Scientist: What surface of the target does this binder cover?

Colleague: A helical patch of ribonuclease P/MRP protein subunit POP5 from Strongyloididae, where charged side chains lie among hydrophobic ones. Every effect I describe comes from scoring a computed structure, and none is confirmed by experiment.

Scientist: The target sequence is MVKLKHRYFLIEVIFEDNFSQATQYDIIKEIKDKVLEMYGDYGLGTLNSTFGVSVAEVGKGLIVIKVGVESVNFLRGSIPFIVKAGKASCILKILLEAASMRSINKKMVRINLDQLYDKLSNSKSIKEKIEIQEGIIKVTGTNSERVRF

The starting binder, a 93-residue minibinder, is NEEEEAAKKHIKAAYKAMKNNPKDYNRQKKANQELKKELIAERKEKYPDKSDEEIEAEVEKETLLFHGRHGLALAKFLGVDLEDAAEILKEAQ

In silico complex, binder last:
């Protein structure tokens, strides 16, 4: 039996207004609207006819989009042209496209580590430096939490 | 006990992961060098009667490349001295 395969996009959602937010539903709707605009009924039909598109929030301004492989080109082509989600002005920056959540999880750990190292270089006290270094050890070598779509 | 085994396993995995990434290794090395200098200066001020050699040796043990404080935590959980904990971290290579 052939199982359908998925692709995963780790995406940073960057709002024009720092306090704006968009729901998963708003993001999915905007994706579908952009795919229809750019690829017509065939693109949207393909996106809707498989497992569709799923979105999970995995951090502040950070989402994972799960999509069927047949629709990867439509998603990849549409995301750079998205300029809003719901009423909120934003852009979607692709951080990683991967075949597995394992690769996405490794990238999320890397992002966290880079942020901690940046925080360490800017730290002002011995106590703060030690706390940040303890955090780095805790994050290094861990697996990320399981993402639910 | 299980908590000590989990901590040991985690520290070994974290050290191995950091060693296999030269960017992380170098950033941690620089951060530890800066921390070492700050600790030495603080301790010379706090303990003027200790020799420079004593202070530097203590700080060196505390600022082991991968995190002197995790070396101390490992030593505490395993009931061994800091040098034995450092050897365990070294074996994770």
């Amino acid at each position: 039996m052939v199982k359908l395969k998925h692709r995963y996009f780790l995406i940073e959602v960057i709002f024009e207004d720092n306090f704006s937010q968009a729901t998963q539903y708003d993001i999915i709707k905007e994706i579908k609207d952009k795919v229809l605009e750019m690829y017509g009924d065939y693109g949207l039909g393909t996106l809707n006819s498989t497992f569709g598109v799923s979105v999970a929030e995995v951090g502040k301004g950070l989402i994972v989009i799960k999509v069927g492989v047949e629709s990867v080109n439509f998603l990849r082509g549409s995301i750079p042209f998205i300029v809003k989600a719901g009423k909120a002005s934003c852009i979607l920056k692709i951080l990683l496209e991967a075949a597995s959540m394992r690769s996405i999880n490794k990238k999320m750990v890397r992002i966290n580590l880079d942020q901690l190292y940046d925080k360490l270089s800017n730290s002002k006290s011995i106590k703060e430096k030690i706390e940040i270094q303890e955090g780095i050890i805790k994050v290094t070598g861990t697996n990320s939490e399981r993402v639910r779509f | 006990n299980e908590e000590e085994e989990a901590a040991k396993k985690h520290i070994k995995a974290a050290y191995k992961a950091m060693k296999n990434n030269p960017k992380d290794y170098n950033r941690q090395k620089k951060a530890n060098q800066e921390l070492k200098k700050e600790l030495i200066a603080e301790r010379k001020e706090k303990y003027p009667d200790k020799s420079d050699e004593e202070i530097e040796a203590e700080v060196e043990k505390e600022t082991l490349l991968f995190h002197g404080r995790h070396g101390l935590a490992l030593a505490k959980f395993l009931g061994v001295d800091l040098e034995d904990a450092a050897e365990i971290l070294k074996e994770a290579q």

The first step puts tyrosine in place of both Ala14 and His70 of the binder. What happens?

Colleague: Ala14, in helix 1, rests against the target's Thr140, and His70, in helix 3, grazes its Gln133. Predicted affinity decreases. Tyr70 hydrogen-bonds to Gln133 and meets Ile136 and Ile137, but Tyr14 finds no steady partner. The binder shifts, and its His10 loses hydrogen bonds to the target backbone. Neither tyrosine can be blamed separately.

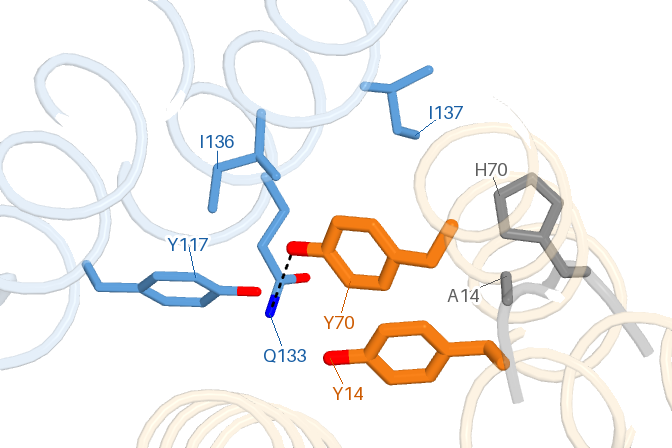
Tyrosine in place of Ala14 and His70, near target Tyr117, Gln133, Ile136 and Ile137, with old side chains gray, new ones orange and target residues blue. The close-ups each come from a single predicted structure, whose polar contacts are dashed; a bond that most other predictions lack is treated as absent in the text.

Scientist: What about alanine in place of Arg27, with histidine in place of Glu42?

Colleague: Both sit in helix 2. Arg27 forms a salt bridge with the target's Asp114 and lies against Tyr117, close to the like-charged Arg110. Glu42 touches target Ile126. The variant is far inferior by the score, with no reliable placement. Losing the salt bridge may matter, though two things change at once.

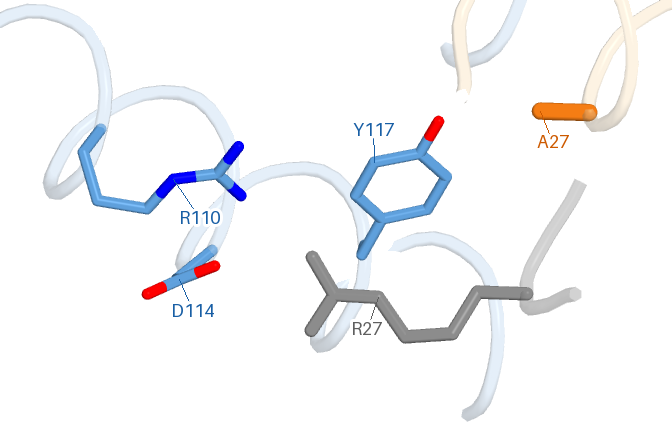
Alanine in place of Arg27, overlaid on the parent pose near target Arg110, Asp114 and Tyr117.

Scientist: And glutamate in place of Arg27, alone?

Colleague: That reverses the charge facing the target's Asp114 and Arg110. Predicted affinity decreases sharply, and the binding mode becomes uncertain. I infer that pairing with Asp114 and covering Tyr117 matter more than relieving repulsion from Arg110.

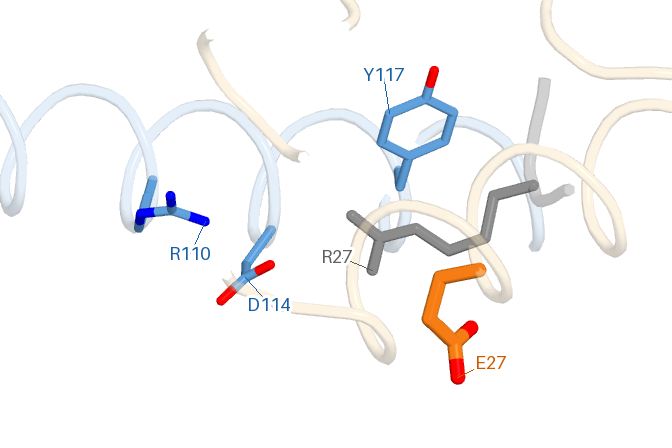
Glutamate in place of Arg27, with target Arg110, Asp114 and Tyr117.

Scientist: Suppose histidine goes in place of Asn21 and alanine in place of Phe66?

Colleague: Asn21, in a loop, brushes the target's Arg110, while Phe66, in helix 3, has no consistent contact. The pair is inferior by the score and has no dependable pose. Those sparse contacts don't explain why.

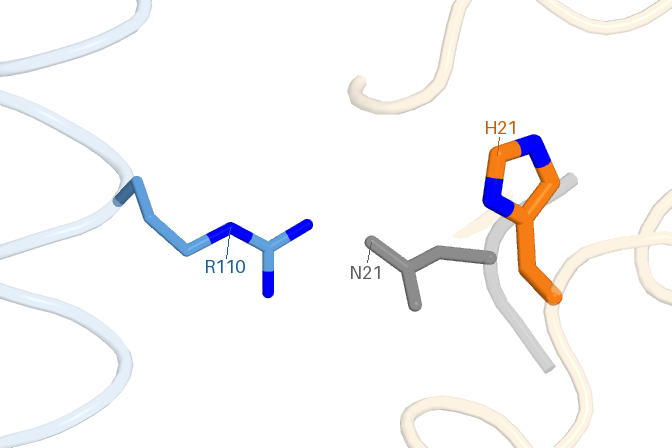
Histidine in place of Asn21, with target Arg110.

Scientist: How does glutamate in place of Lys12 fare?

Colleague: Lys12, in helix 1, makes no lasting contact with the target. Predicted affinity increases, and this variant becomes the parent sequence. Glu12 has no steady partner either, but the binder shifts. Its His10 and Ala14 lose their contacts, while Phe66 settles against the target's Ile130, Gln133 and Glu134. The effect appears indirect, perhaps through the altered charge.

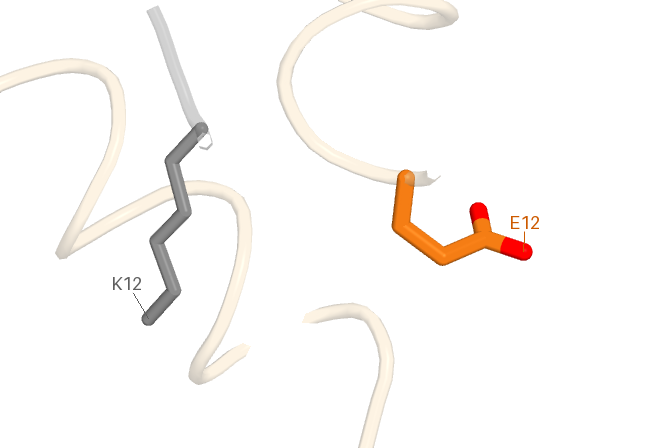
Glutamate in place of Lys12, with the old binder overlaid on the new pose and no target residue near enough to draw.

Scientist: From that parent, what about glutamate in place of Ala31 and valine in place of Phe66?

Colleague: Ala31, in helix 2, lightly touches the target's Leu120 and Gln133. Phe66 now covers Ile130, Gln133, Glu134 and Ile137. There is a large decrease in predicted affinity, and no trustworthy pose. A charge beside Leu120, the missing ring, or both could be responsible.

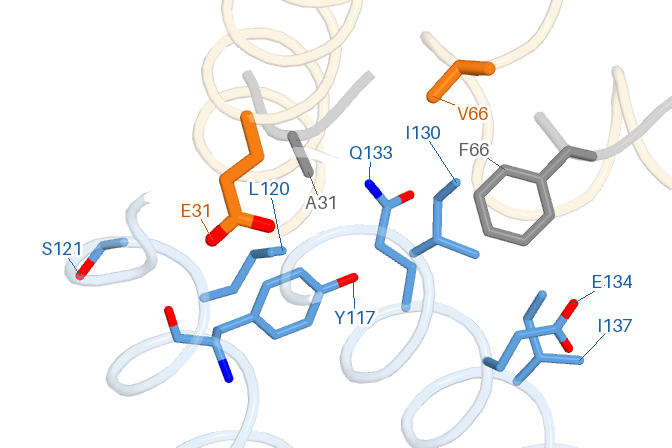
Glutamate in place of Ala31 and valine in place of Phe66, overlaid on the parent pose near target Leu120, Ile130, Gln133, Glu134 and Ile137.

Scientist: What does tyrosine in place of Glu42 do?

Colleague: Glu42 leans on the target's Ile126. By the score, this substitution is inferior. Tyrosine keeps that contact, and binder Leu74 reaches target Thr140, but His70 loses a hydrogen bond to target Gln133 and Phe77 leaves target Leu113. The cost may lie in those distant adjustments.

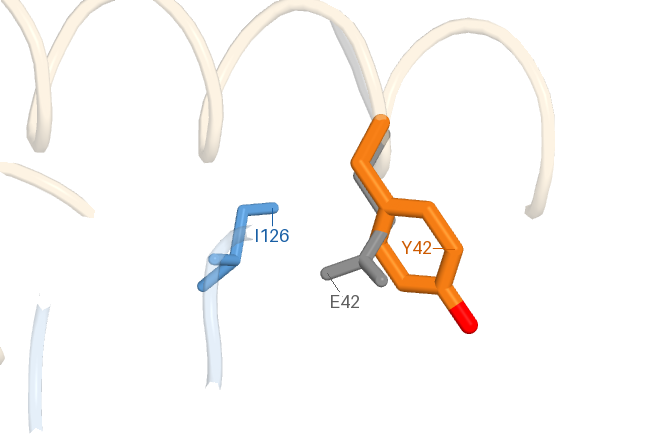
Tyrosine in place of Glu42, with target Ile126.

Scientist: And isoleucine in place of Leu35?

Colleague: Leu35, in helix 2, sits against the target's Ile130. Predicted affinity decreases. Isoleucine meets Ile126 and Lys129 instead. Binder Asn32 gains a hydrogen bond to target Gln133, but Glu42, Phe66 and Arg69 each lose contact with a target isoleucine. Leucine's shape probably suits this spot, so hydrophobicity alone is not enough.

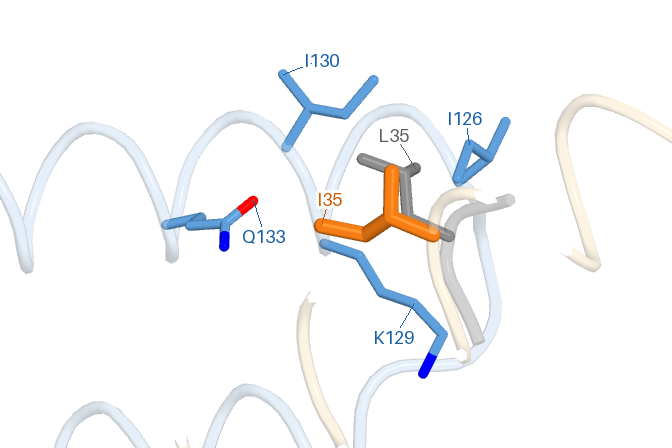
Isoleucine in place of Leu35, with target Ile126, Lys129, Ile130 and Gln133.

Scientist: What about serine in place of Asn32?

Colleague: In the parent sequence, this helix 2 asparagine only skims the target's Gln133. Predicted affinity is essentially unchanged, and the parent stays. Serine makes no steady contact, suggesting that the light touch contributes little.

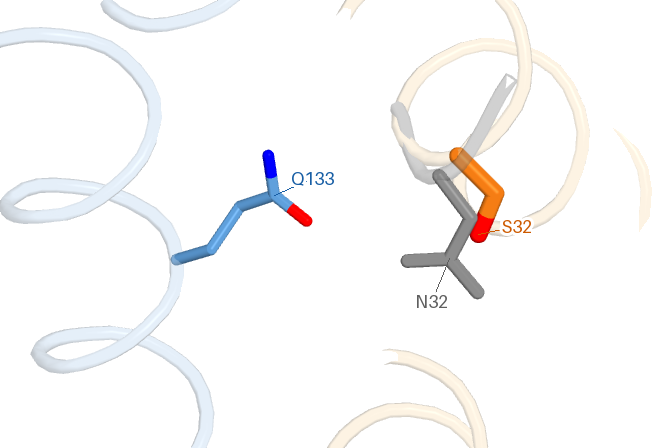
Serine in place of Asn32, with target Gln133.

Scientist: How about glutamine in place of Asp24?

Colleague: Asp24, in helix 2, forms a salt bridge with the target's Arg110. This step is far inferior by the score, and the binder's position is unresolved. Glutamine is polar but neutral and longer, so the charge pair is probably what it fails to replace.

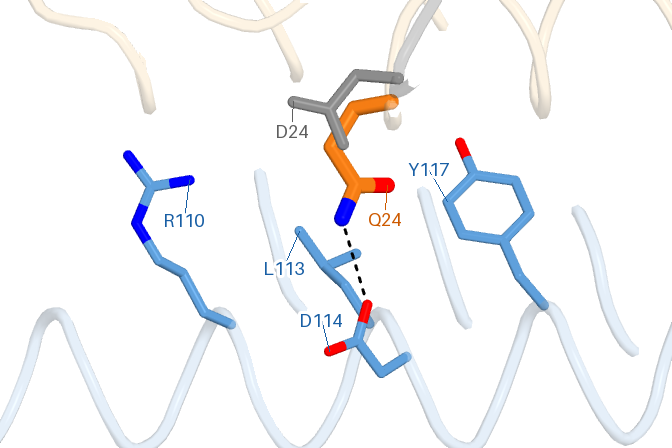
Glutamine in place of Asp24, with target Arg110, Leu113, Asp114 and Tyr117.

Scientist: Then isoleucine in place of Glu42, with glutamine in place of Arg69?

Colleague: Glu42 contacts the target's Ile126. Arg69, in helix 3, pairs with its Glu134 and lies along Ile137. Together the substitutions decrease predicted affinity. Ile42 still meets Ile126, whereas Gln69 has no salt bridge and hardly reaches Ile137. That loss is a plausible cause, but it isn't isolated.

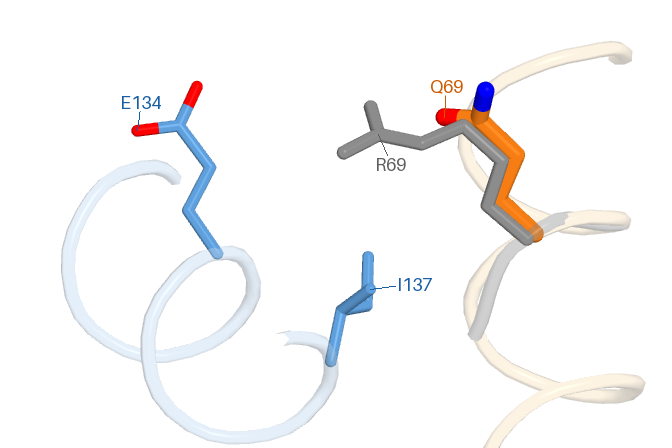
Glutamine in place of Arg69, with target Glu134 and Ile137.

Scientist: What follows from valine in place of Ala31 and lysine in place of Leu35?

Colleague: Ala31 grazes the target's Leu120 and Gln133, and Leu35 rests on Ile130. Predicted affinity decreases steeply, with no convincing arrangement of the complex. Valine may crowd its site, or lysine may be unwelcome between hydrophobic residues and the target's positive Lys129.

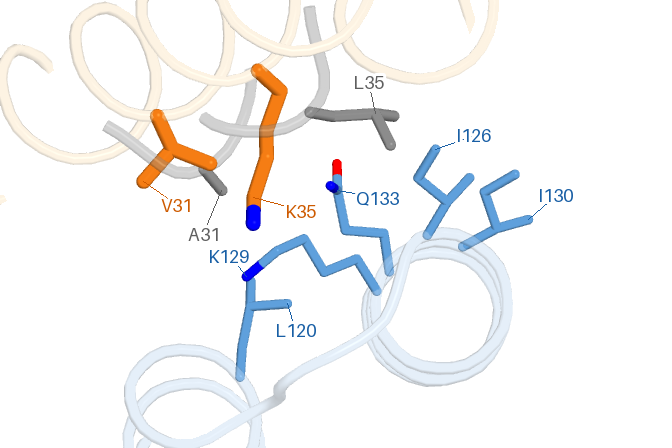
Valine in place of Ala31 and lysine in place of Leu35, overlaid on the parent pose near target Leu120, Ile126, Lys129, Ile130 and Gln133.

Scientist: And phenylalanine in place of Arg27, with methionine in place of Arg69?

Colleague: These arginines pair with the target's Asp114 and Glu134, and touch Tyr117 and Ile137, respectively. The result is greatly inferior by the score and cannot be placed with confidence. Both replacements offer hydrophobic surface, but neither can form a salt bridge, which likely matters.

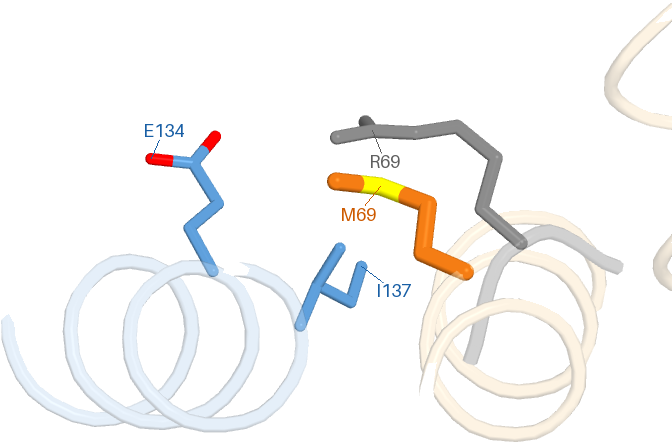
Methionine in place of Arg69, with target Glu134 and Ile137.

Scientist: What about tryptophan in place of Arg27 and glutamine in place of Phe77?

Colleague: Arg27 holds the target's Asp114 and Tyr117. Phe77, in helix 3, contacts Lys106, Val109, Arg110, Leu113 and Thr140, with a backbone hydrogen bond to Lys106. A large decrease in predicted affinity follows, and no clear pose emerges. A salt bridge and a broad packing surface go together, so their shares are unknown.

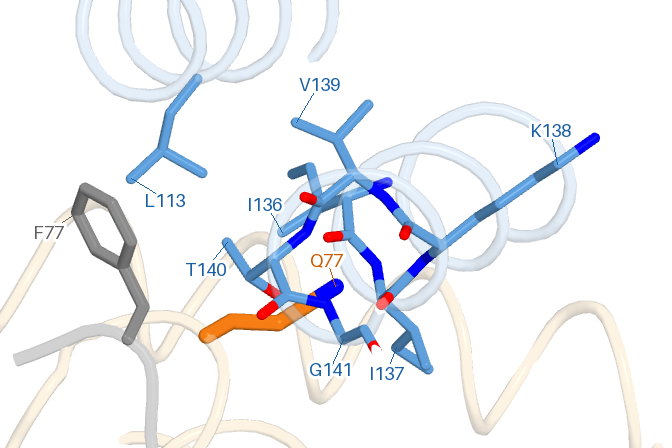
Glutamine in place of Phe77, overlaid on the parent pose near target residues including Leu113, Ile136, Ile137 and Thr140.

Scientist: What does valine in place of Phe66 do by itself?

Colleague: The ring spans the target's Ile130, Gln133, Glu134 and Ile137. Valine is far inferior by the score. It only brushes Gln133 and Ile137, and a new salt bridge from binder Lys23 to target Asp114 doesn't compensate. Valine seems too short to fill the space, which could also account for the earlier result with Glu31.

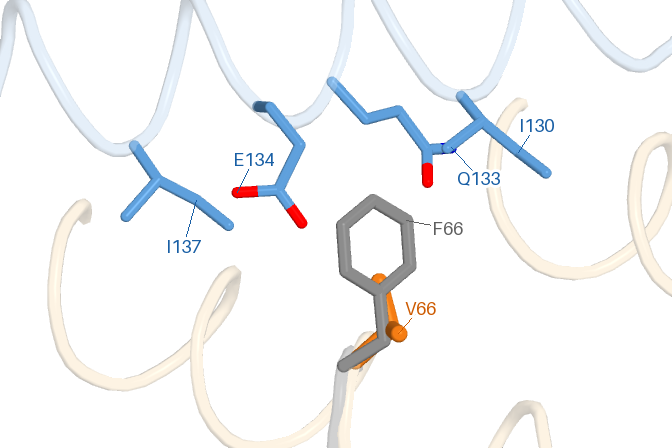
Valine in place of Phe66, with target Ile130, Gln133, Glu134 and Ile137.

Scientist: And phenylalanine in place of Gln28, with glycine in place of Ala73?

Colleague: Gln28, in helix 2, just reaches the target's Tyr117, and Ala73, in helix 3, sits against Ile137. Predicted affinity increases, so both enter the parent sequence. Phe28 still only grazes Tyr117, Gly73 lightly touches Thr140, and binder His70 loses its hydrogen bond to target Gln133. These contacts don't explain the gain or show which substitution supplies it.

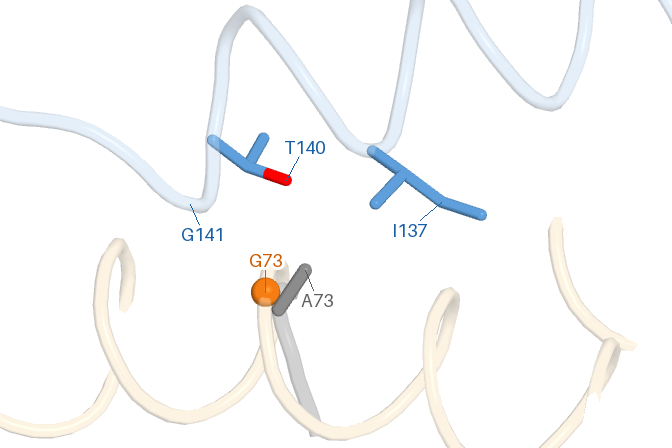
Glycine in place of Ala73, with target Ile137, Thr140 and Gly141.

Scientist: What about isoleucine in place of Arg27 and leucine in place of Gly73?

Colleague: Arg27 still engages the target's Asp114 and Tyr117, while Gly73 skims Thr140. Predicted affinity decreases greatly, leaving no credible pose. The salt bridge is again a suspect, and leucine may also crowd the interface.

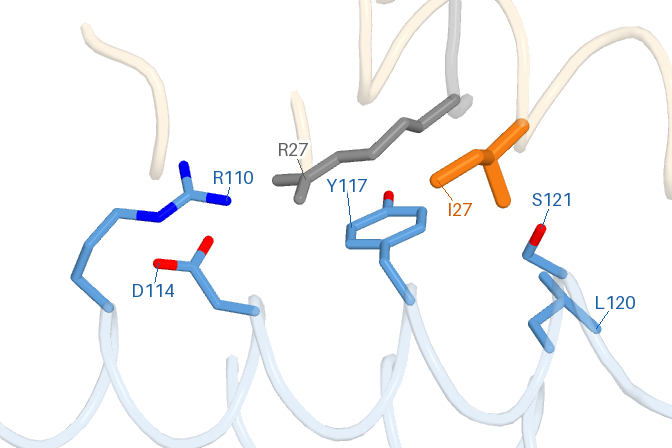
Isoleucine in place of Arg27, with target Arg110, Asp114, Tyr117, Leu120 and Ser121.

Scientist: Which design is best overall?

Colleague: The one with glutamate in place of Lys12, phenylalanine in place of Gln28 and glycine in place of Ala73. It is far superior to the start by the score, with a confidently predicted interface. Its sequence is NEEEEAAKKHIEAAYKAMKNNPKDYNRFKKANQELKKELIAERKEKYPDKSDEEIEAEVEKETLLFHGRHGLGLAKFLGVDLEDAAEILKEAQ

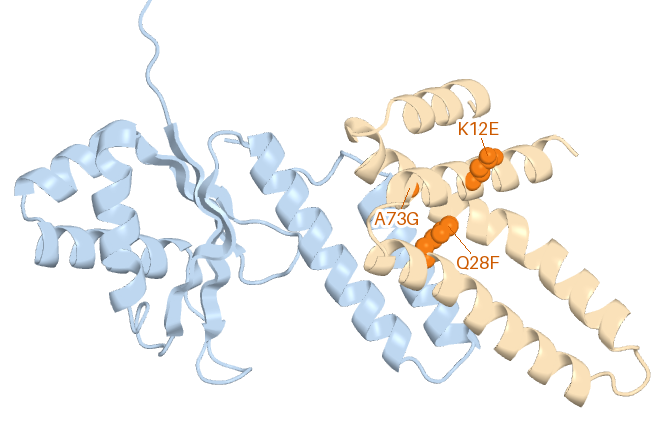
The final complex, with the target pale blue, the binder pale orange and side chains that differ from the start as orange spheres.

Scientist: So what does this target want from a binder?

Colleague: The predictions favor complementary charges and well-fitted hydrophobic side chains on helices 2 and 3. Single substitutions best support four binder residues: acidic Asp24 facing the target's Arg110, basic Arg27 against Asp114 and Tyr117, Leu35 on Ile130, and the ring of Phe66 across Ile130, Gln133, Glu134 and Ile137.

Binder Arg69, paired with target Glu134, and Phe77, spread over Val109, Leu113 and their neighbors, also look worth keeping, though they change only alongside other residues. In the final model, binder His70 hydrogen-bonds to target Tyr117, Leu74 meets Leu113, Asp81 pairs with Lys106, and Glu38, Leu39 and Glu42 surround Ile126.

The predictions disfavor removing those charge pairs, shrinking Phe66, reshaping Leu35 or replacing Glu42 with a hydrophobic residue. Less certainly, they favor small residues at binder positions 31 and 73, while position 32 tolerates serine.